# Fitting a nanobody to the Pam3 plug gp18 domain

A tryptophan sits in a loop of the target, just beyond a proline, and together their rings offer a binder a nonpolar surface to lean on. The target is a cyanophage baseplate Pam3 plug gp18 domain-containing protein from Pseudomonadota, and the binder is a nanobody of 122 residues. Every structure and every effect on binding described here is computed rather than measured.

Target sequence: MHLIPVDSAPYQEMTIAFKAHALRLTLRYNSLADYWALDVFDLKRERYTAQGQPLIVGTPILWRRPIDYCFILTDENGIGLDPVGGEDLGQRCLLYIADKAQITALV

Starting nanobody: QVQLQESGGGLVQPGGSLRLSCAASGFTSNVLFMSWVRQAPGEGREWVSSIEPKTGDAYYDDSVKGRFTIARDNVKNTLYLLMDSLKSDDTAVYYCTTLQIRRGRHEPEYVWGQGTQVTVSS

Structure prediction before any mutation:
Amino acid sequence: MHLIPVDSAPYQEMTIAFKAHALRLTLRYNSLADYWALDVFDLKRERYTAQGQPLIVGTPILWRRPIDYCFILTDENGIGLDPVGGEDLGQRCLLYIADKAQITALV
Amino acid sequence: QVQLQESGGGLVQPGGSLRLSCAASGFTSNVLFMSWVRQAPGEGREWVSSIEPKTGDAYYDDSVKGRFTIARDNVKNTLYLLMDSLKSDDTAVYYCTTLQIRRGRHEPEYVWGQGTQVTVSS
């Protein structure tokens, strides 16, 4: 799985390549509700795979979508707190993109 | 560090039921899945079922869907596999495993139990 170079800026946009995918990621901090949201735009298909997806620690994000990748958010303090404002995203909470097949291929 | 110990395997007739248990210690919040994987003699490992500790969401291989139930006891930190309508094709060593991201690592880490034998025979 690959680390995505996010930081704490309340709006971030980046393009990543993963497997055969080219993805535009948009991360937004909602200061009224104190959570981070992820938009995933598939550049090759010219459509969104997800919009407004909350960033949640300890669960594979987009796991139920019919795609071959997911996102994983860790809490480096090990207590399972989702990122809020300040310096959480990119420091306490690290974001990864991972291949679902590699995650399920335990053997 | 997570440690896993399976129990509850045994010999059962076709159509019978078993409950496997997996005691987990050293559990952390970066555990993405707890899973059951099986291996029959001379065959590769086969994923059976997974559960997400955070959400309680469960997933099943098509071959066991409707017959097996994965569950977790939040208090005892124990993973279960309830197996009903057992068939001879279910005969295997059943392993409990976790997928986790260890602090300071950028790679998944898999922890395995010792396995427990399930034999379905008339």

Residues are numbered sequentially along each chain, without an antibody numbering scheme. The nanobody's first two binding loops, CDR1 and CDR2, meet the target loop that carries P60 and W63. CDR3 reaches target M1, E76, Y96 and a helix bearing I103 and L106. Each mutant is made from the running best and compared with it, beginning with the starting design.

## CDR3 and the rings around target W63

Assuming the binder acquires P to V at position 53 and H to P at position 106, the complex is predicted to be far less stable. Binder P53 has no steady target contact, while H106 rests against target Y96 and hydrogen-bonds to it. Proline cannot supply that bond, but the mutant has no reliable placement, and either substitution could be responsible.

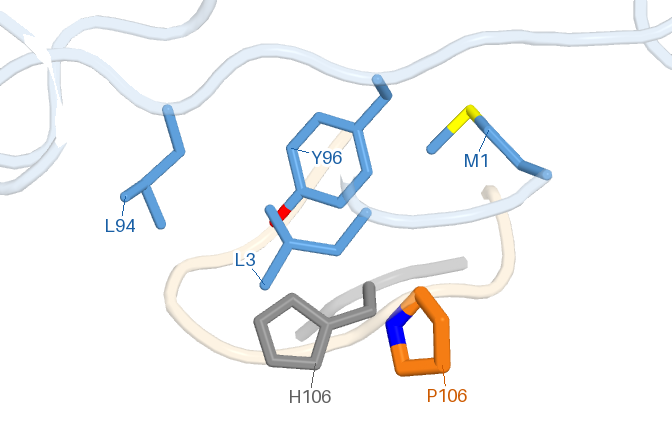
H to P at position 106, with the old side chain in gray, the new one in orange, and target M1, L3, L94 and Y96 in blue. Only one of the repeated predictions is pictured each time, with dashes for its possible hydrogen bonds; the discussion ignores those that don't recur across predictions.

The model says F to M at position 33 weakens the interface. In CDR1, F33 lies against target P60, W63 and I103. Methionine keeps P60 and I103 but loses W63, and binder R103 loses its hydrogen bond to the backbone of target E76. A flexible chain probably covers this patch less well than a broad ring.

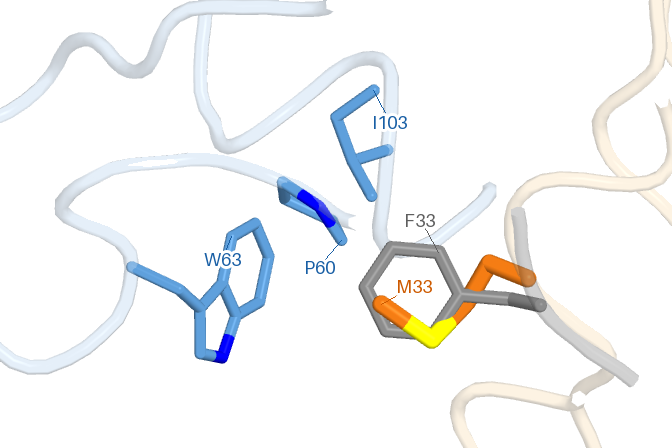
F to M at position 33, beside target P60, W63 and I103.

Swapping in S to D at position 35 and R to D at position 103 is expected to leave a much weaker binder. S35 has no regular partner on the target, whereas R103 lies along target E76 and bonds to its backbone. No dependable complex emerges. Aspartate may be repelled by target D75 and E76, though the substitutions cannot be judged separately.

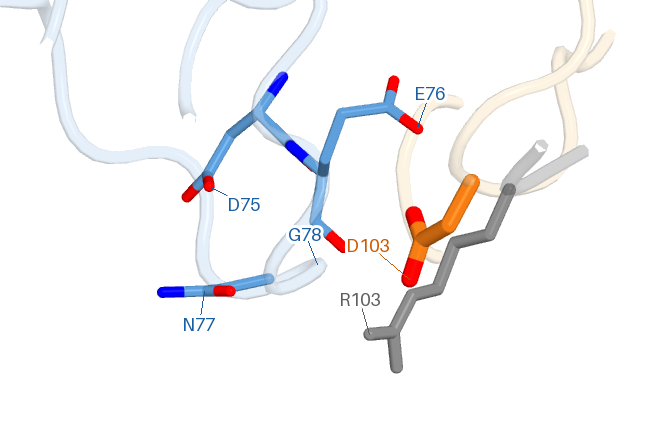
R to D at position 103, overlaid on the earlier pose, with target D75, E76, N77 and G78.

For H to Y at position 106, the prediction reads: probably a far worse binder. Tyrosine keeps a ring and a hydrogen-bonding group, yet the mutant finds no convincing fit. The spot beside target Y96 may suit histidine's particular size and bonding geometry.

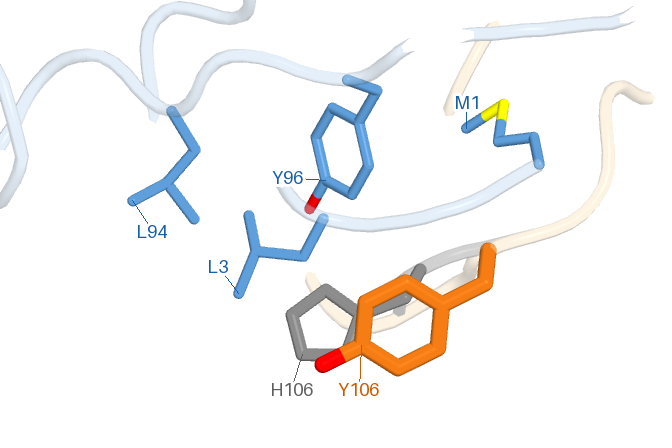
H to Y at position 106, near target M1, L3, L94 and Y96.

If the binder acquires L to Y at position 99, the modelled complex is much less stable. This CDR3 leucine touches target I103 in the helix. With tyrosine the binding position becomes uncertain, perhaps because a larger, partly polar side chain crowds a nonpolar contact.

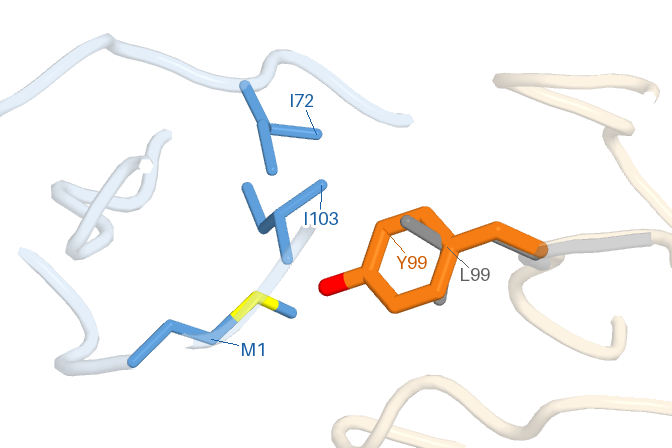
L to Y at position 99, overlaid on the earlier pose, with target M1, I72 and I103.

According to the model, P to D at position 108 greatly weakens the interface. Binder P108 sits against target M1, and the mutant cannot be placed with confidence. Aspartate brings charge toward a nonpolar side chain and may also loosen CDR3.

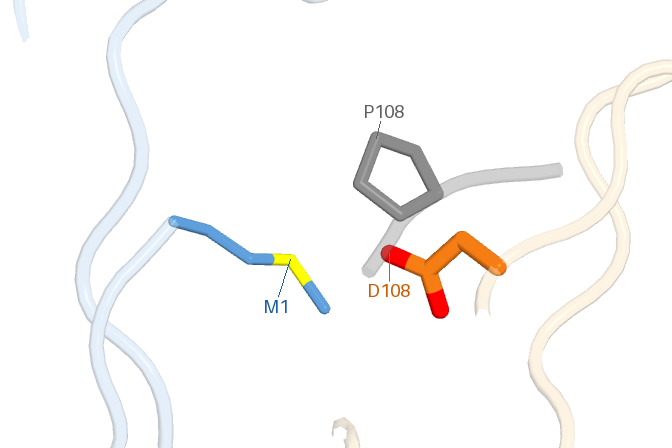
P to D at position 108, overlaid on the earlier pose, with target M1.

Introducing F to M at position 33 with Y to R at position 59 leaves a far weaker predicted binder. Both original rings touch target W63, and without them no trustworthy arrangement appears. The methionine alone costs less, so the arginine probably adds harm, possibly through repulsion from target R64.

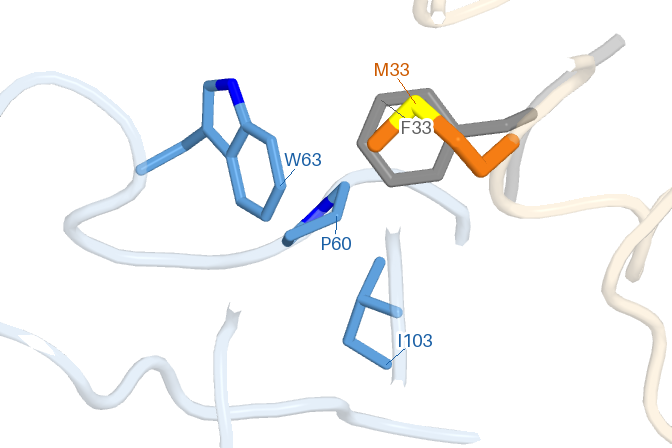
F to M at position 33 in the double mutant, with target P60, W63 and I103.

## The salt bridges and the target helix

The computed verdict on K to Q at position 54 is a probably worse binder. In CDR2, K54 forms a salt bridge with target D82, hydrogen-bonds to the V57 backbone and touches G58. Glutamine retains only the G58 contact, suggesting that lysine's charge and reach matter.

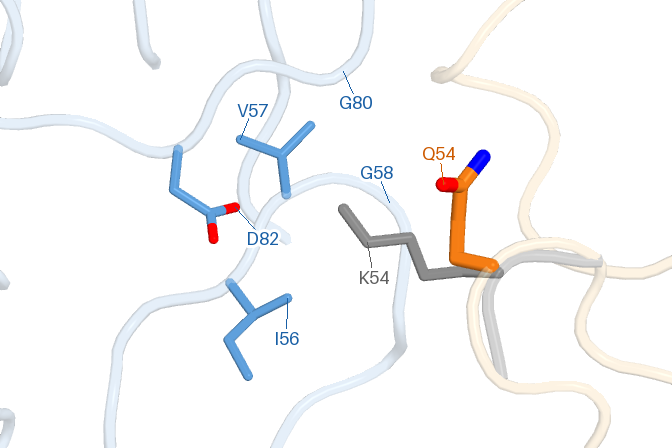
K to Q at position 54, among target I56, V57, G58, G80 and D82.

Assuming Y to N at position 110, the complex is expected to be far less stable. Binder Y110 leans on target L106, and the mutant has no well-defined binding position. A short, polar amide may be a poor neighbour for that leucine.

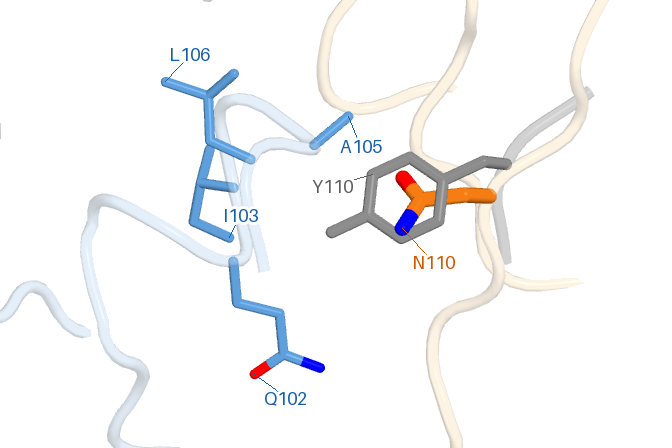
Y to N at position 110, beside target Q102, I103, A105 and L106.

The model says D to I at position 57 together with Y to G at position 110 strengthens the interface. The salt bridge from binder D57 to target R64 gives way to a glancing contact, and G110 holds no steady contact of its own. However, binder L99 and P108 now reach target L106, and binder L32 gains target P60, while binder K54 leaves target G58.

Removing the side chain at 110 may let its neighbours settle against the helix in a way asparagine does not, but the gain could equally come from I57. Both substitutions enter the running best.

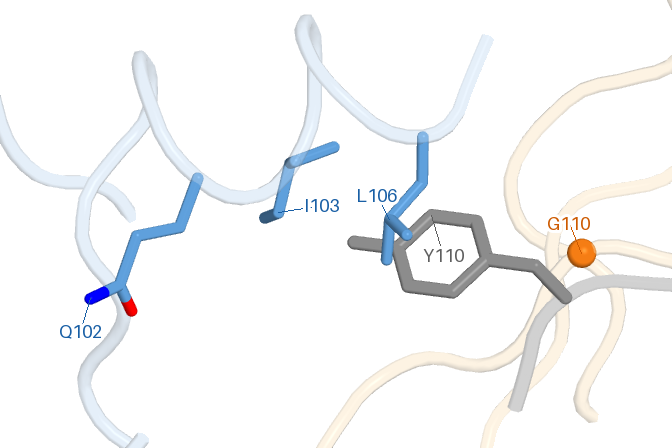
Y to G at position 110, beside target Q102, I103 and L106.

## CDR1 and the target loop around P60

Swapping in F to L at position 33 is predicted to leave a much weaker binder. Leucine keeps none of the ring's contacts with target P60, W63 and I103. Elsewhere, binder T97 and L99 gain target V107, and binder W112 bonds to the backbone of target L106, without making up the loss. As with methionine, being nonpolar seems insufficient here.

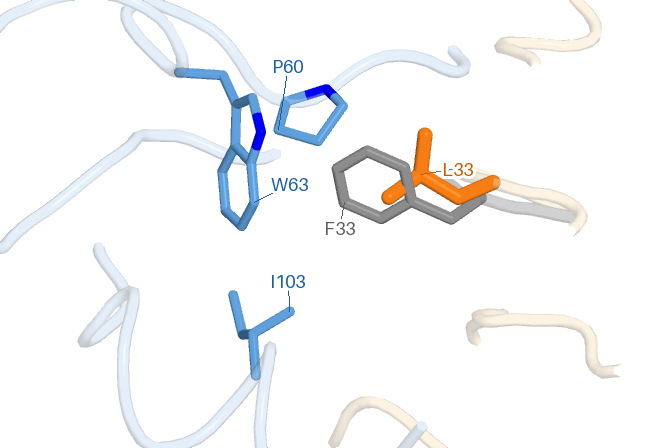
F to L at position 33, with target P60, W63 and I103.

For L to Y at position 32, the prediction reads: probably a better binder. L32 touches target T59, P60 and I72 in the running best. Tyrosine keeps these, adds G58 and hydrogen-bonds to the backbone of L73 in a target strand. Its ring plausibly preserves the packing while carrying a hydroxyl within reach of that backbone.

Binder K54 also regains target G58, although binder I101, R103 and H106 lose their packing against target I72, E76 and Y96, respectively. Y32 joins the running best.

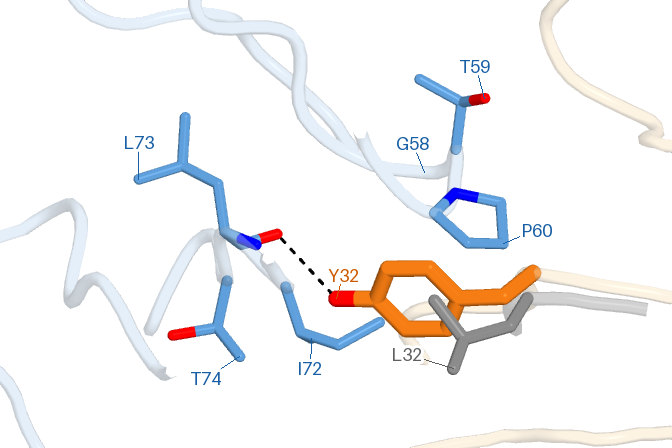
L to Y at position 32, among target G58, T59, P60, I72, L73 and T74.

Should the binder acquire V to Q at position 31, the computed complex is far less stable. V31 only grazes target G58, yet the mutant has no reliable placement. The contacts do not explain so large an effect.

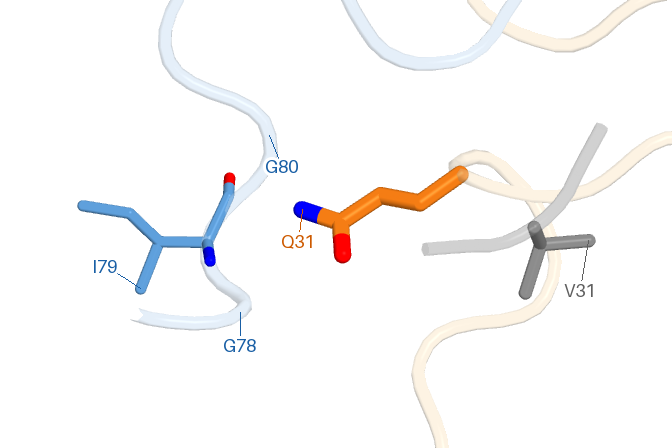
V to Q at position 31, overlaid on the earlier pose, with target G78, I79 and G80.

## CDR2 and the edges of CDR3

In the model, K to G at position 54 with G to S at position 104 sharply weakens the interface. In the running best, K54 touches target I56 and G58, bonds to the V57 and G80 backbones and pairs with D82. Glycine offers only a bond between its backbone and that of G58, while S104 loses a faint contact with target E76.

New packing by binder S29, I101 and H106 does not compensate. Losing lysine is a likely cost, as the glutamine mutant suggests, but serine may contribute.

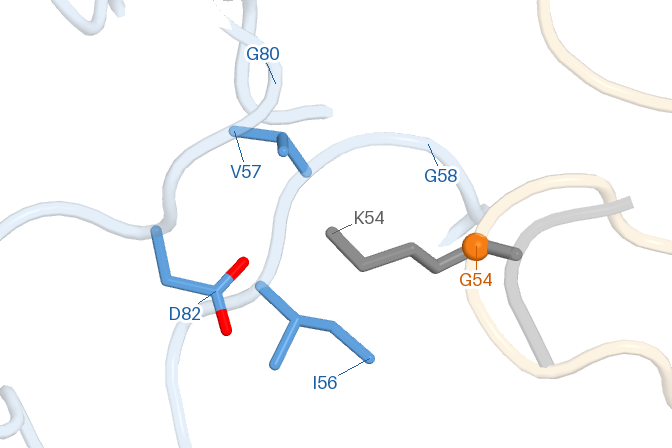
K to G at position 54, among target I56, V57, G58, G80 and D82.

Introducing Y to V at position 59 is expected to leave a far weaker binder. Y59 spans target W63 and R64, and the mutant yields no convincing complex. Valine is probably too short to cover the same surface.

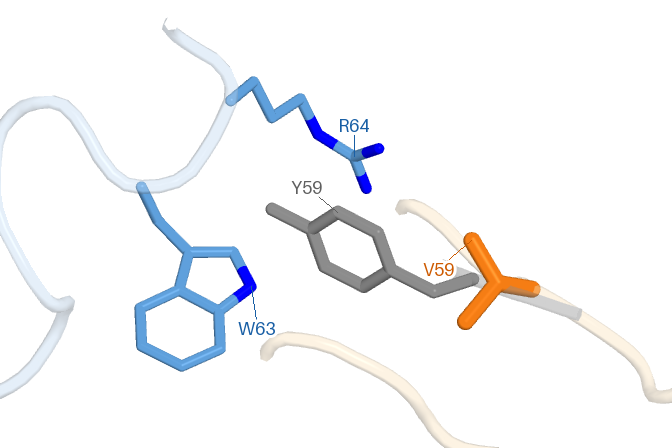
Y to V at position 59, beside target W63 and R64.

The computed verdict on E to T at position 109 is a probably worse binder. Either residue merely brushes target L106. Binder I101, R103 and H106 recover their packing, while binder P108 loses a contact with target I103. That mixed exchange gives no clear explanation.

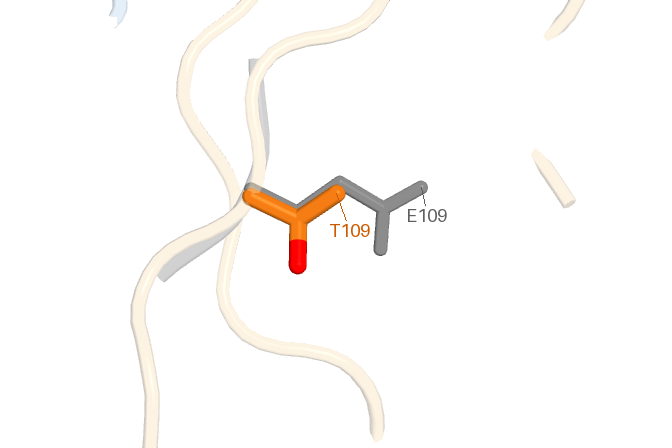
E to T at position 109, with no target residue close enough to be drawn.

Assuming the binder acquires E to L at position 52 and G to N at position 110, the predicted complex is much less stable. E52 hydrogen-bonds to target T59 and rests on P60, while binder G110 skims target L106. The mutant's placement is uncertain. Leucine cannot make that bond, and asparagine at 110 also fares badly in the starting design, so either could be at fault.

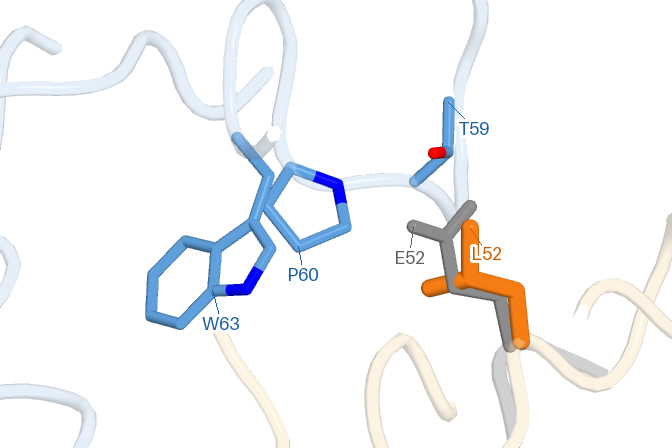
E to L at position 52, overlaid on the earlier pose, with target T59, P60 and W63.

## What this target wants from a binder

The best design overall carries L to Y at position 32, D to I at position 57 and Y to G at position 110. It is predicted to bind far better than the start, with moderate confidence in the modelled interface.

Final nanobody: QVQLQESGGGLVQPGGSLRLSCAASGFTSNVYFMSWVRQAPGEGREWVSSIEPKTGIAYYDDSVKGRFTIARDNVKNTLYLLMDSLKSDDTAVYYCTTLQIRRGRHEPEGVWGQGTQVTVSS

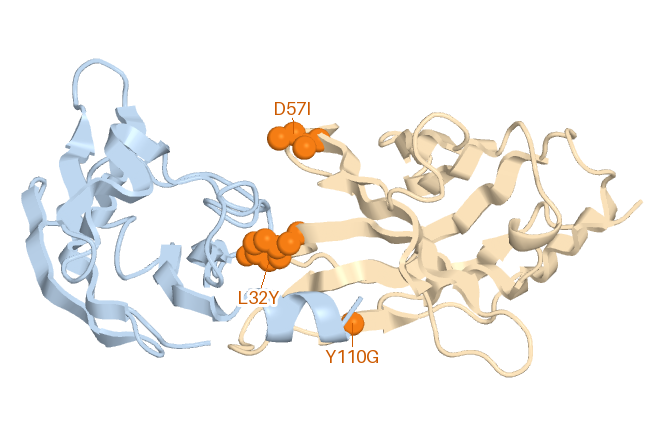
The whole final complex, with the target in pale blue, the binder in pale orange and the side chains that differ from the start as orange spheres.

The predictions favor aromatic binder residues around target P60 and W63: F33, Y59, and a Y32 that also bonds to the target backbone. They favor a long, positive side chain at 54 facing target D82, with binder E52 retained beside target T59. In CDR3, they prefer compact, nonpolar L99 and P108 against the helix and histidine at 106 beside target Y96, with binder R103 kept near target E76. I57 and G110 are supported only as a pair.

They disfavor replacing the rings at 33 and 59, enlarging 99 or 106, placing aspartate at 108 or asparagine at 110, and removing the charge at 54. Even the lightly engaged binder residues V31 and E109 are predicted to serve better than the replacements tried.